# Reading a nanobody interface on a VRR-NUC domain-containing protein

The surface this nanobody covers is made of two helices, a strand and neighboring loops, with acidic side chains set among nonpolar patches. It belongs to a VRR-NUC domain-containing protein, of which the sequence here may be a single domain.

Target sequence: MDEESRIERHLRVSVKKMGGMAVKFTSPGLDGVPDRIVLLPGRKIAFVELKAPGKKPRPLQEKRMRQLMSLGFPVYVIDGVEQIGGVLDEICAT

Starting nanobody: QVQLVESGGGLVQAGGSLRLSCAASGSLSGINTMGWYRQAPGKQRELVAAIFMRGSIHYADSVKGRFTLSRDNAKNTVYLQMNSLKPEDTAVYYCNVRTLRRYWGQGTQVTVSS

Co-folded model of the target and the binder:
């Protein structure tokens, strides 16, 4: 199992334990959108891009993420399992 | 591009205190988190504390109640106040800034003698 898949599993399990859903996001006709949406109780939402450690989003992915941030949506890039707890705490605090 | 300058490390007796600082400069728009990781000899790098752009702070369990992370937005600087230091806190401490990319400082040594 590669490291990105391990991060995805940890995210999905952690979100489920909090009563939420971490689901794949696709947008036909709009390339480069973040790969995941995290939904938590209380109308909490964030977009999440998963990367293996040391990998960076491609330029189109960065453009899309910046567009979403400019609309006021939280966007996170997670490239290590150690980030997951803090990111989820932040989403809950919104 | 983001540049990080760390300071404040050193040698201290167990039970003592140190204050680390990390000043960020460069293209600072889009910062998601700022914080500290540490790496002890022969161990993997671990998160110590992180402050998010909306102000929430996350601490590793091993440092809760002893370490305090704070941010000065006017100076783009984060501070890690480390109290009640233990020999187990001995490590190189790295500042980390997260935008859509990761940026790391050069590291500052913290050594806690018993």
């Amino acid at each position: 199992m590669d490291e990105e898949s391990r991060i995805e599993r940890h995210l999905r399990v952690s979100v489920k334990k909090m009563g939420g859903m971490a689901v794949k996001f696709t947008s036909p006709g709009l390339d480069g959108v973040p790969d995941r949406i995290v939904l938590l109780p209380g109308r909490k939402i964030a977009f999440v891009e998963l990367k293996a450690p040391g990998k960076k989003p491609r330029p189109l992915q960065e453009k899309r993420m910046r567009q979403l941030m400019s609309l006021g949506f939280p966007v996170y890039v997670i490239d290590g399992v150690e980030q997951i707890g803090g990111v989820l705490d932040e989403i809950c605090a919104t | 591009q983001v540049q990080l300058v760390e300071s404040g490390g050193g040698l201290v007796q167990a039970g003592g205190s140190l204050r680390l600082s990390c000043a960020a400069s460069g293209s600072l728009s889009g910062i998601n988190t700022m914080g500290w990781y540490r790496q002890a000899p022969g161990k993997q790098r671990e998160l110590v504390a992180a402050i998010f752009m909306r102000g929430s702070i996350h601490y590793a369990d091993s440092v809760k109640g002893r370490f305090t992370l704070s941010r000065d937005n006017a100076k783009n600087t984060v501070y890690l106040q480390m109290n009640s230091l233990k020999p187990e806190d001995t490590a190189v401490y790295y500042c980390n800034v997260r935008t859509l990319r990761r940026y790391w400082g050069q590291g500052t040594q913290v050594t806690v003698s018993s």

Every structure and binding effect described here is a computer prediction, not a laboratory measurement. Numbering runs sequentially along each chain, without an antibody numbering scheme. All replacements are in the binder's CDR loops. Each trial is compared with the current lead, initially the starting nanobody, and its replacements carry forward only if it does better.

## Trial 1: M53Y and R98N

Problem: What follows from M53Y in CDR2 together with R98N in CDR3?

Solution: The pair is predicted to weaken binding greatly. Binder M53 only grazes target E90, whereas R98 lies against target V77, hydrogen-bonds to its backbone and forms a salt bridge with D79. The variant has no reliable pose, and the effects of the larger tyrosine and shorter asparagine cannot be separated.

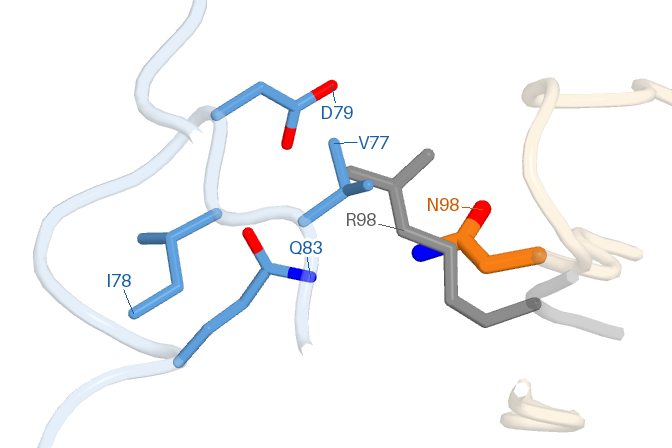
R98N near target V77, D79 and Q83, with the old side chain gray, the new one orange and target residues blue. Throughout, dashed lines are the polar contacts of just the one model drawn; the text counts only contacts that most of the models share.

## Trial 2: R102G

Problem: How does R102G in CDR3 fare?

Solution: It underperforms badly in silico. Binder R102 forms salt bridges with target D79 and E82 and a hydrogen bond with Q83. Glycine leaves no side chain to meet this acidic patch, which probably explains why no trustworthy pose emerges.

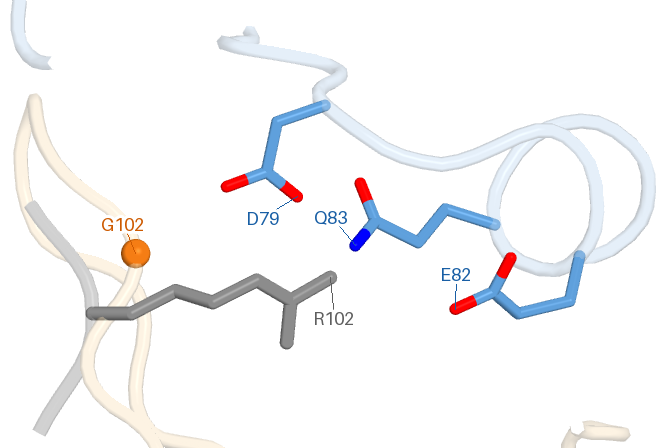
R102G beside target D79, E82 and Q83.

## Trial 3: F52M and R101N

Problem: What do F52M in CDR2 and R101N in CDR3 do together?

Solution: The variant is predicted to bind far more weakly. Binder F52 rests on target G86, V87 and E90, and R101 pairs with target E62. A flat ring and a positive charge disappear together, and the uncertain pose leaves open which matters more.

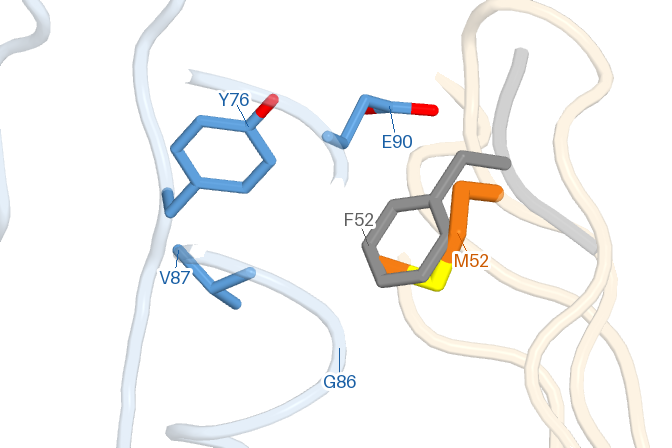
F52M near target Y76, G86, V87 and E90.

## Trial 4: R102H

Problem: What is the effect of R102H?

Solution: It is computed to be strongly unfavorable, with no dependable pose. Histidine can hydrogen-bond, but it is shorter than arginine and mostly neutral. Alongside the glycine result, this suggests that target D79 and E82 call for a long, positively charged partner.

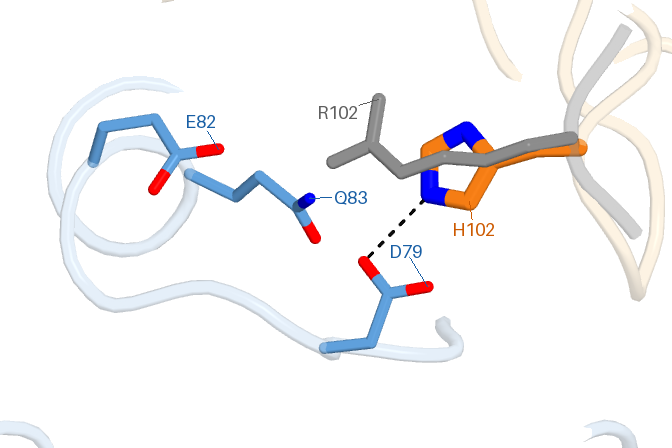
R102H beside target D79, E82 and Q83.

## Trial 5: N32Q and R98M

Problem: How does N32Q in CDR1 combine with R98M in CDR3?

Solution: The pair is predicted to strengthen binding and becomes the current lead. Binder Q32 keeps asparagine's contact with target Y76 and, being longer, also hydrogen-bonds to the backbone of V77. Binder M98 still lies against V77 but gives up arginine's backbone hydrogen bond and D79 salt bridge. Binder L100 also gains contact with target M69.

The likely logic is a division of labor: glutamine satisfies the strand's polar backbone while methionine covers its nonpolar valine. Neither replacement can be credited alone.

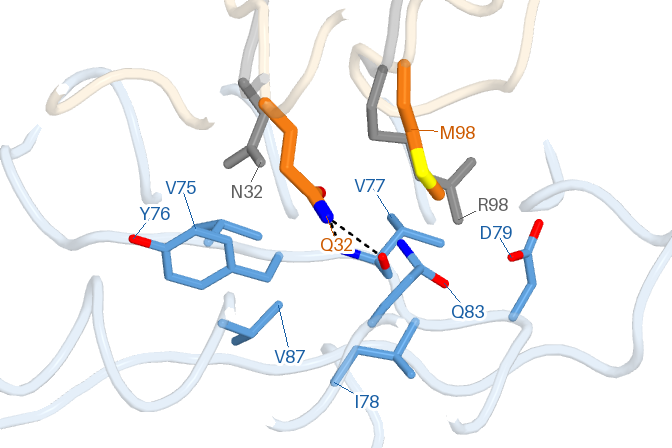
N32Q and R98M around target Y76, V77 and D79.

## Trial 6: F52I and R54F

Problem: What happens when CDR2 takes both F52I and R54F?

Solution: The variant underperforms by a wide margin in silico and cannot be placed reliably. In the current lead, binder R54 lies along target E90 and T94, with a backbone hydrogen bond to E90. Phenylalanine may suit this polar spot poorly, or branched isoleucine may fail to reproduce binder F52's flat fit against the helix.

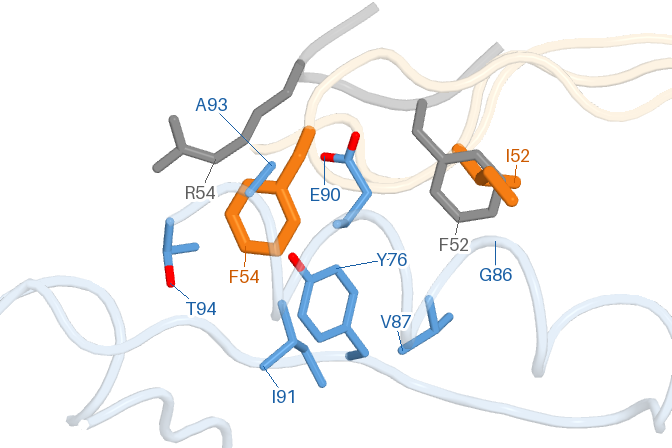
F52I and R54F overlaid on the earlier design's pose, near target G86, V87, E90 and T94.

## Trial 7: R54N

Problem: How does R54N fare by itself?

Solution: It is predicted to weaken binding sharply. Binder N54 makes no lasting contact with the target, and the nanobody adopts a different pose. Asparagine is plausibly too short to take arginine's place against target E90 and T94.

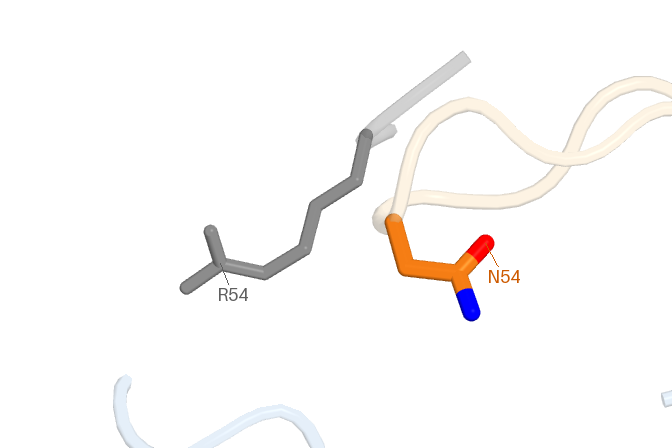
R54N with the two models superimposed and no target residue near enough to draw.

## Trial 8: L100F and R102I

Problem: What comes of pairing L100F and R102I in CDR3?

Solution: The combination is computed to be highly unfavorable and yields no credible pose. Binder L100 sits among target E62, M65, R66, M69 and V77. Isoleucine at 102 cannot form salt bridges, and losing that arginine has already proved costly, so this trial says little about phenylalanine at 100.

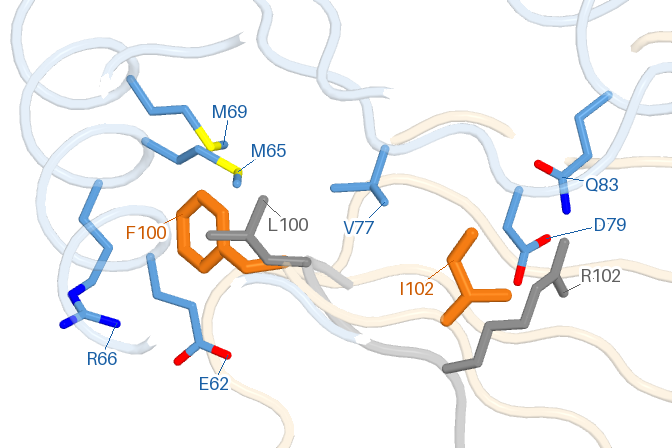
L100F and R102I near target M65, M69, V77 and D79.

## Trial 9: R54Y and L100E

Problem: How does the binder respond to R54Y in CDR2 with L100E in CDR3?

Solution: It is predicted to bind much more weakly. Binder Y54 preserves the contacts with target E90 and T94 and adds P74. Binder E100, however, loses leucine's contacts with target M65, R66, M69 and V77 and brings a negative charge close to E62. Binder S56 and H58 also lose hydrogen bonds, though M53 gains one. Charge repulsion and lost nonpolar packing are the likeliest causes, but glutamate is not tested alone.

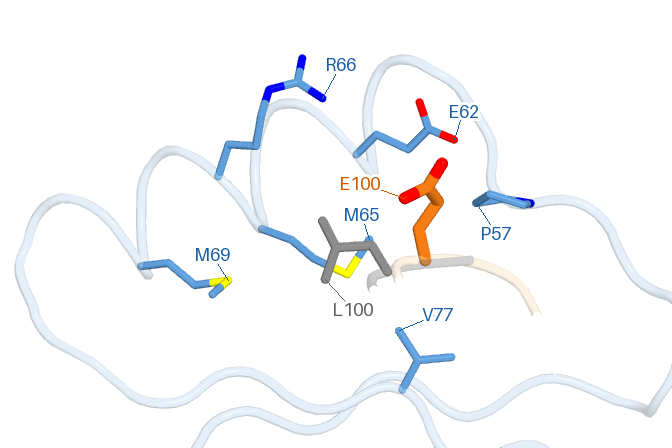
L100E among target E62, M65, R66, M69 and V77.

## Trial 10: F52H and R54G

Problem: What do F52H and R54G bring to CDR2?

Solution: Together they underperform severely in silico, leaving the pose unresolved. Histidine puts a more polar ring where binder F52 covers target G86 and V87, and glycine removes the side chain that reaches target E90 and T94. Either could be responsible.

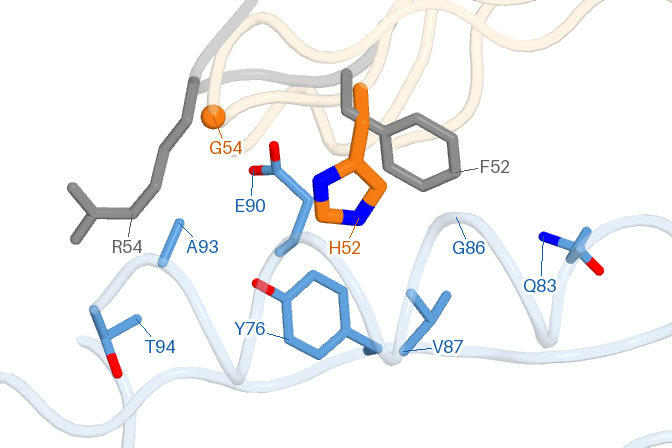
F52H and R54G overlaid on the earlier design's pose, near target G86, V87, E90 and T94.

## Trial 11: F52L and M98T

Problem: What is the result of F52L in CDR2 with M98T in CDR3?

Solution: The pair is predicted to weaken binding substantially. Binder L52 still meets target G86, V87 and E90, but T98 loses methionine's contact with target V77 and merely brushes Q83. Binder L100 also leaves V77, and R101 loses its packing against target E62, while M53 and R102 gain contacts. Uncovering V77 may be the main cost, although leucine could contribute.

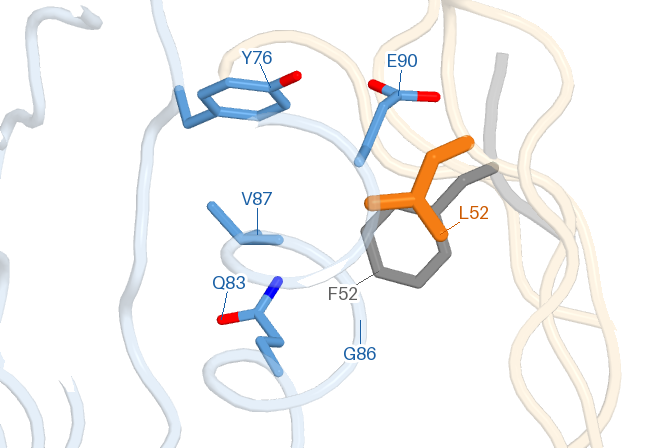
F52L near target G86, V87 and E90.

## Trial 12: R54Q and R101N

Problem: Where do R54Q in CDR2 and R101N in CDR3 leave the design?

Solution: Predicted binding is about unchanged, so neither is kept. Binder Q54 still touches target E90 but loses T94 and the backbone hydrogen bond. Binder N101 trades a salt bridge with target E62 for a hydrogen bond, and rests against target K56 without arginine's like-charge repulsion. Elsewhere, binder F52 gains target Y76, while H58 loses its hydrogen bond to D89 and R102 its salt bridge with E82. These changes may roughly cancel. Tolerance of R101N here casts more suspicion on F52M in trial 3.

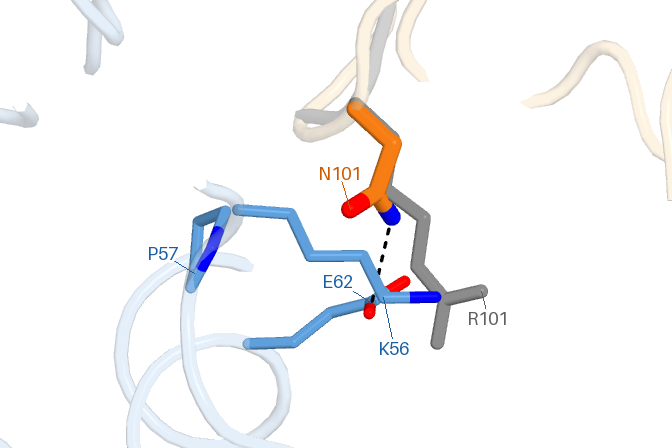
R101N near target K56, P57 and E62.

## Trial 13: R54H

Problem: What does R54H do on its own?

Solution: It performs about level with the current lead in silico and is not adopted. Binder H54 hydrogen-bonds to target E90 and stays against E90 and T94, while binder L100 loses contact with target M69. Reaching the end of this helix seems to matter more than carrying a full positive charge.

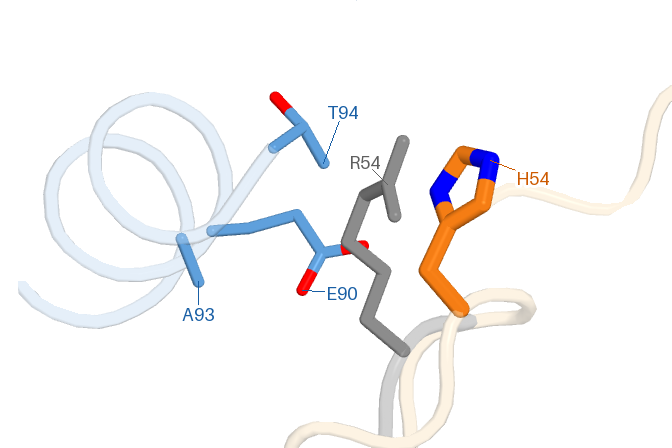
R54H beside target E90, A93 and T94.

## Trial 14: G55T and R102P

Problem: How do G55T in CDR2 and R102P in CDR3 fare together?

Solution: They are computed to be very unfavorable, with no reliable pose. Binder G55 has only a glancing contact with target E90. Proline removes binder R102's bonds to target D79, E82 and Q83, which could be explanation enough, though both replacements also restrict the backbone.

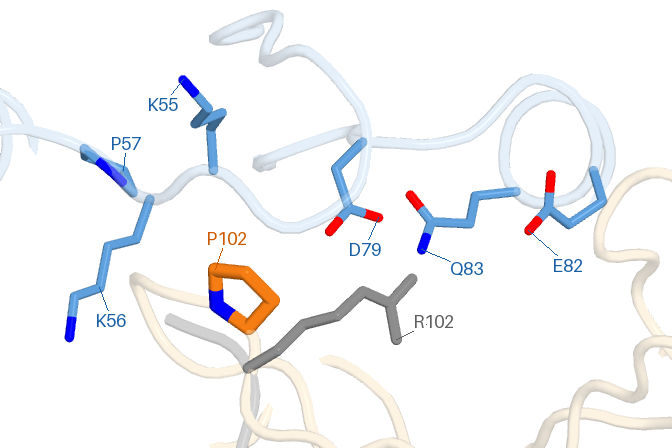
R102P near target D79, E82 and Q83.

## Trial 15: I31V

Problem: What is the effect of I31V in CDR1?

Solution: It is computed to be roughly neutral and is not retained. Neither isoleucine nor valine makes sustained contact with the target, so trimming a methyl group presumably leaves the interface undisturbed.

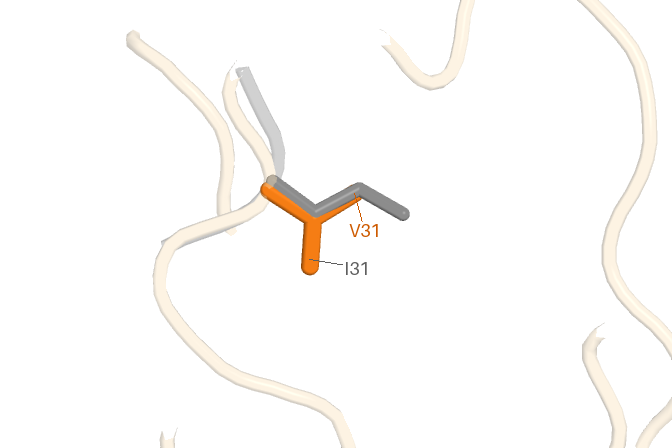
I31V, with no target residue near enough to draw.

## Trial 16: G30D and S56T

Problem: What follows from G30D in CDR1 together with S56T in CDR2?

Solution: The variant is predicted to bind more tightly and becomes the current lead. Binder G30 only skims target M69, whereas D30 forms a salt bridge with target R66. Binder T56 keeps serine's hydrogen bond to target E90 and adds packing against it, plausibly through its extra methyl group. Binder F52 gains contact with target Y76, while H58 loses its hydrogen bond to D89. Both replacements make chemical sense, but their shares of the gain are unknown.

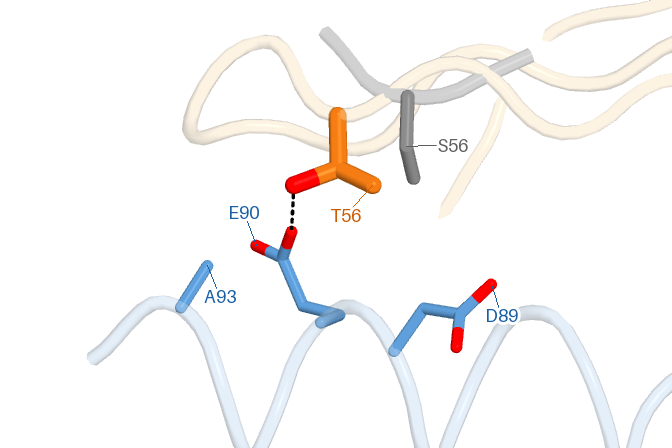
S56T beside target D89, E90 and A93.

## Trial 17: L100F

Problem: How does L100F fare as a single replacement?

Solution: It outperforms the current lead in silico and takes its place. Binder F100 retains leucine's contacts with target E62, M65, R66, M69 and V77 and extends to P57. The larger ring probably fills this partly nonpolar site more fully. That points to R102I as the problem in trial 8, although the surrounding design has since changed.

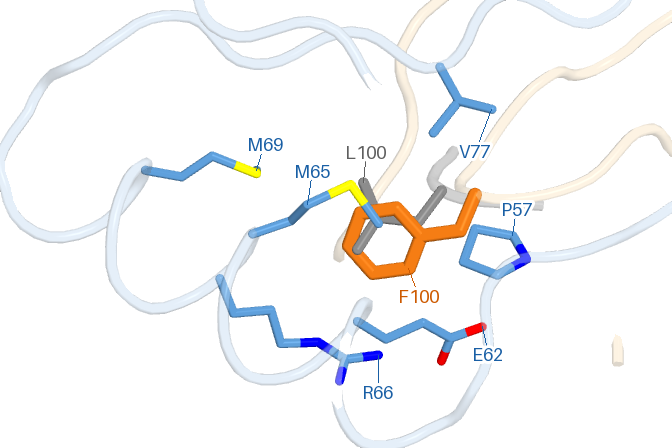
L100F among target P57, E62, M65, R66, M69 and V77.

## Trial 18: H58F

Problem: What does H58F change in CDR2?

Solution: Predicted binding stays much the same, and histidine remains. Either ring lies against target G85 and G86, but phenylalanine cannot make the hydrogen bond to target D89 that binder H58 has regained. Covering the glycines appears to matter more than that bond.

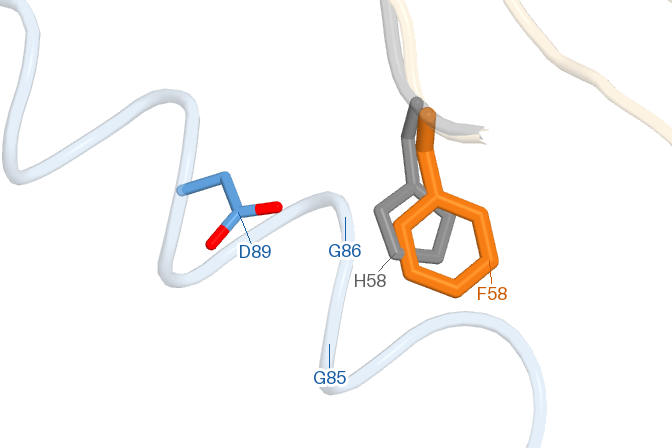
H58F beside target G85, G86 and D89.

## Trial 19: R54N

Problem: What does R54N do in the current lead, which now carries D30, T56 and F100?

Solution: It is again predicted to weaken binding greatly. Binder R54 now forms a salt bridge with target E90, hydrogen-bonds to the backbone of A93 and rests on T94. N54 holds none of these, and the pose shifts. Binder Q32 moves from target Y76 and V77 to M69 and V75, F52 picks up A93, and framework residue Y37 loses its hydrogen bond to target E82. Gains elsewhere apparently cannot make up for a short side chain here.

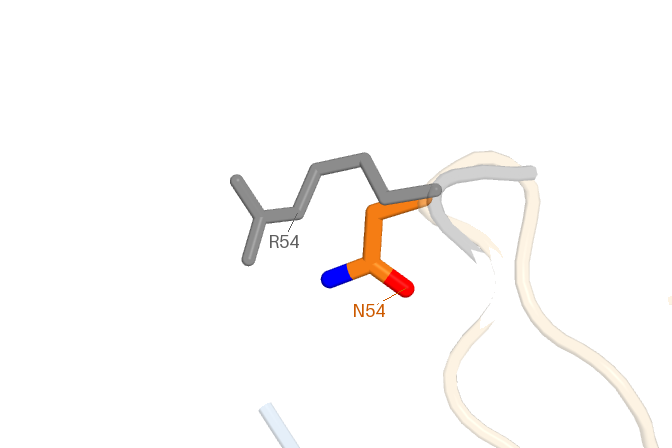
R54N with the two models superimposed and no target residue close enough to show.

## The resulting design

The best design overall comes from trial 17 and carries G30D, N32Q, S56T, R98M and L100F. It far outperforms the starting nanobody in silico, and its interface is predicted with confidence.

Final sequence: QVQLVESGGGLVQAGGSLRLSCAASGSLSDIQTMGWYRQAPGKQRELVAAIFMRGTIHYADSVKGRFTLSRDNAKNTVYLQMNSLKPEDTAVYYCNVMTFRRYWGQGTQVTVSS

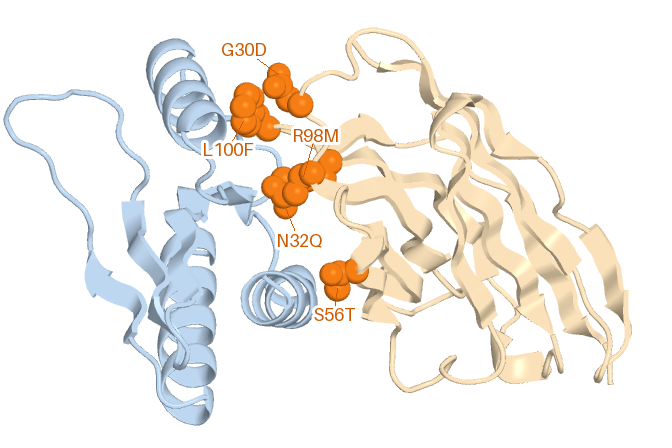
The whole final complex, with the target pale blue, the binder pale orange and side chains that differ from the start as orange spheres.

## What this target wants from a binder

The predictions favor nonpolar cover around target V77, flanked by well-matched charges. An aromatic ring at binder position 100 suits the site lined by target P57, M65 and M69. Beside it, methionine at 98 covers V77 and glutamine at 32 bonds to its backbone, a combination supported only as a pair.

Along the target's last helix, the models favor arginine at binder position 102, facing D79 and E82, and a side chain at 54 that reaches E90, such as arginine or histidine. Binder F52 and a ring at 58 lie over the helix's glycines, while framework Y37 and L47 meet target E82. Aspartate at 30, opposite target R66, and threonine at 56, against E90, are favored together. Binder positions 31 and 101 appear more forgiving.

The clearest things to avoid are losing R102 and shortening position 54 to asparagine. On evidence from paired replacements only, the predictions also disfavor replacing F52, putting a short polar residue at 98, and placing an acid at 100 next to target E62.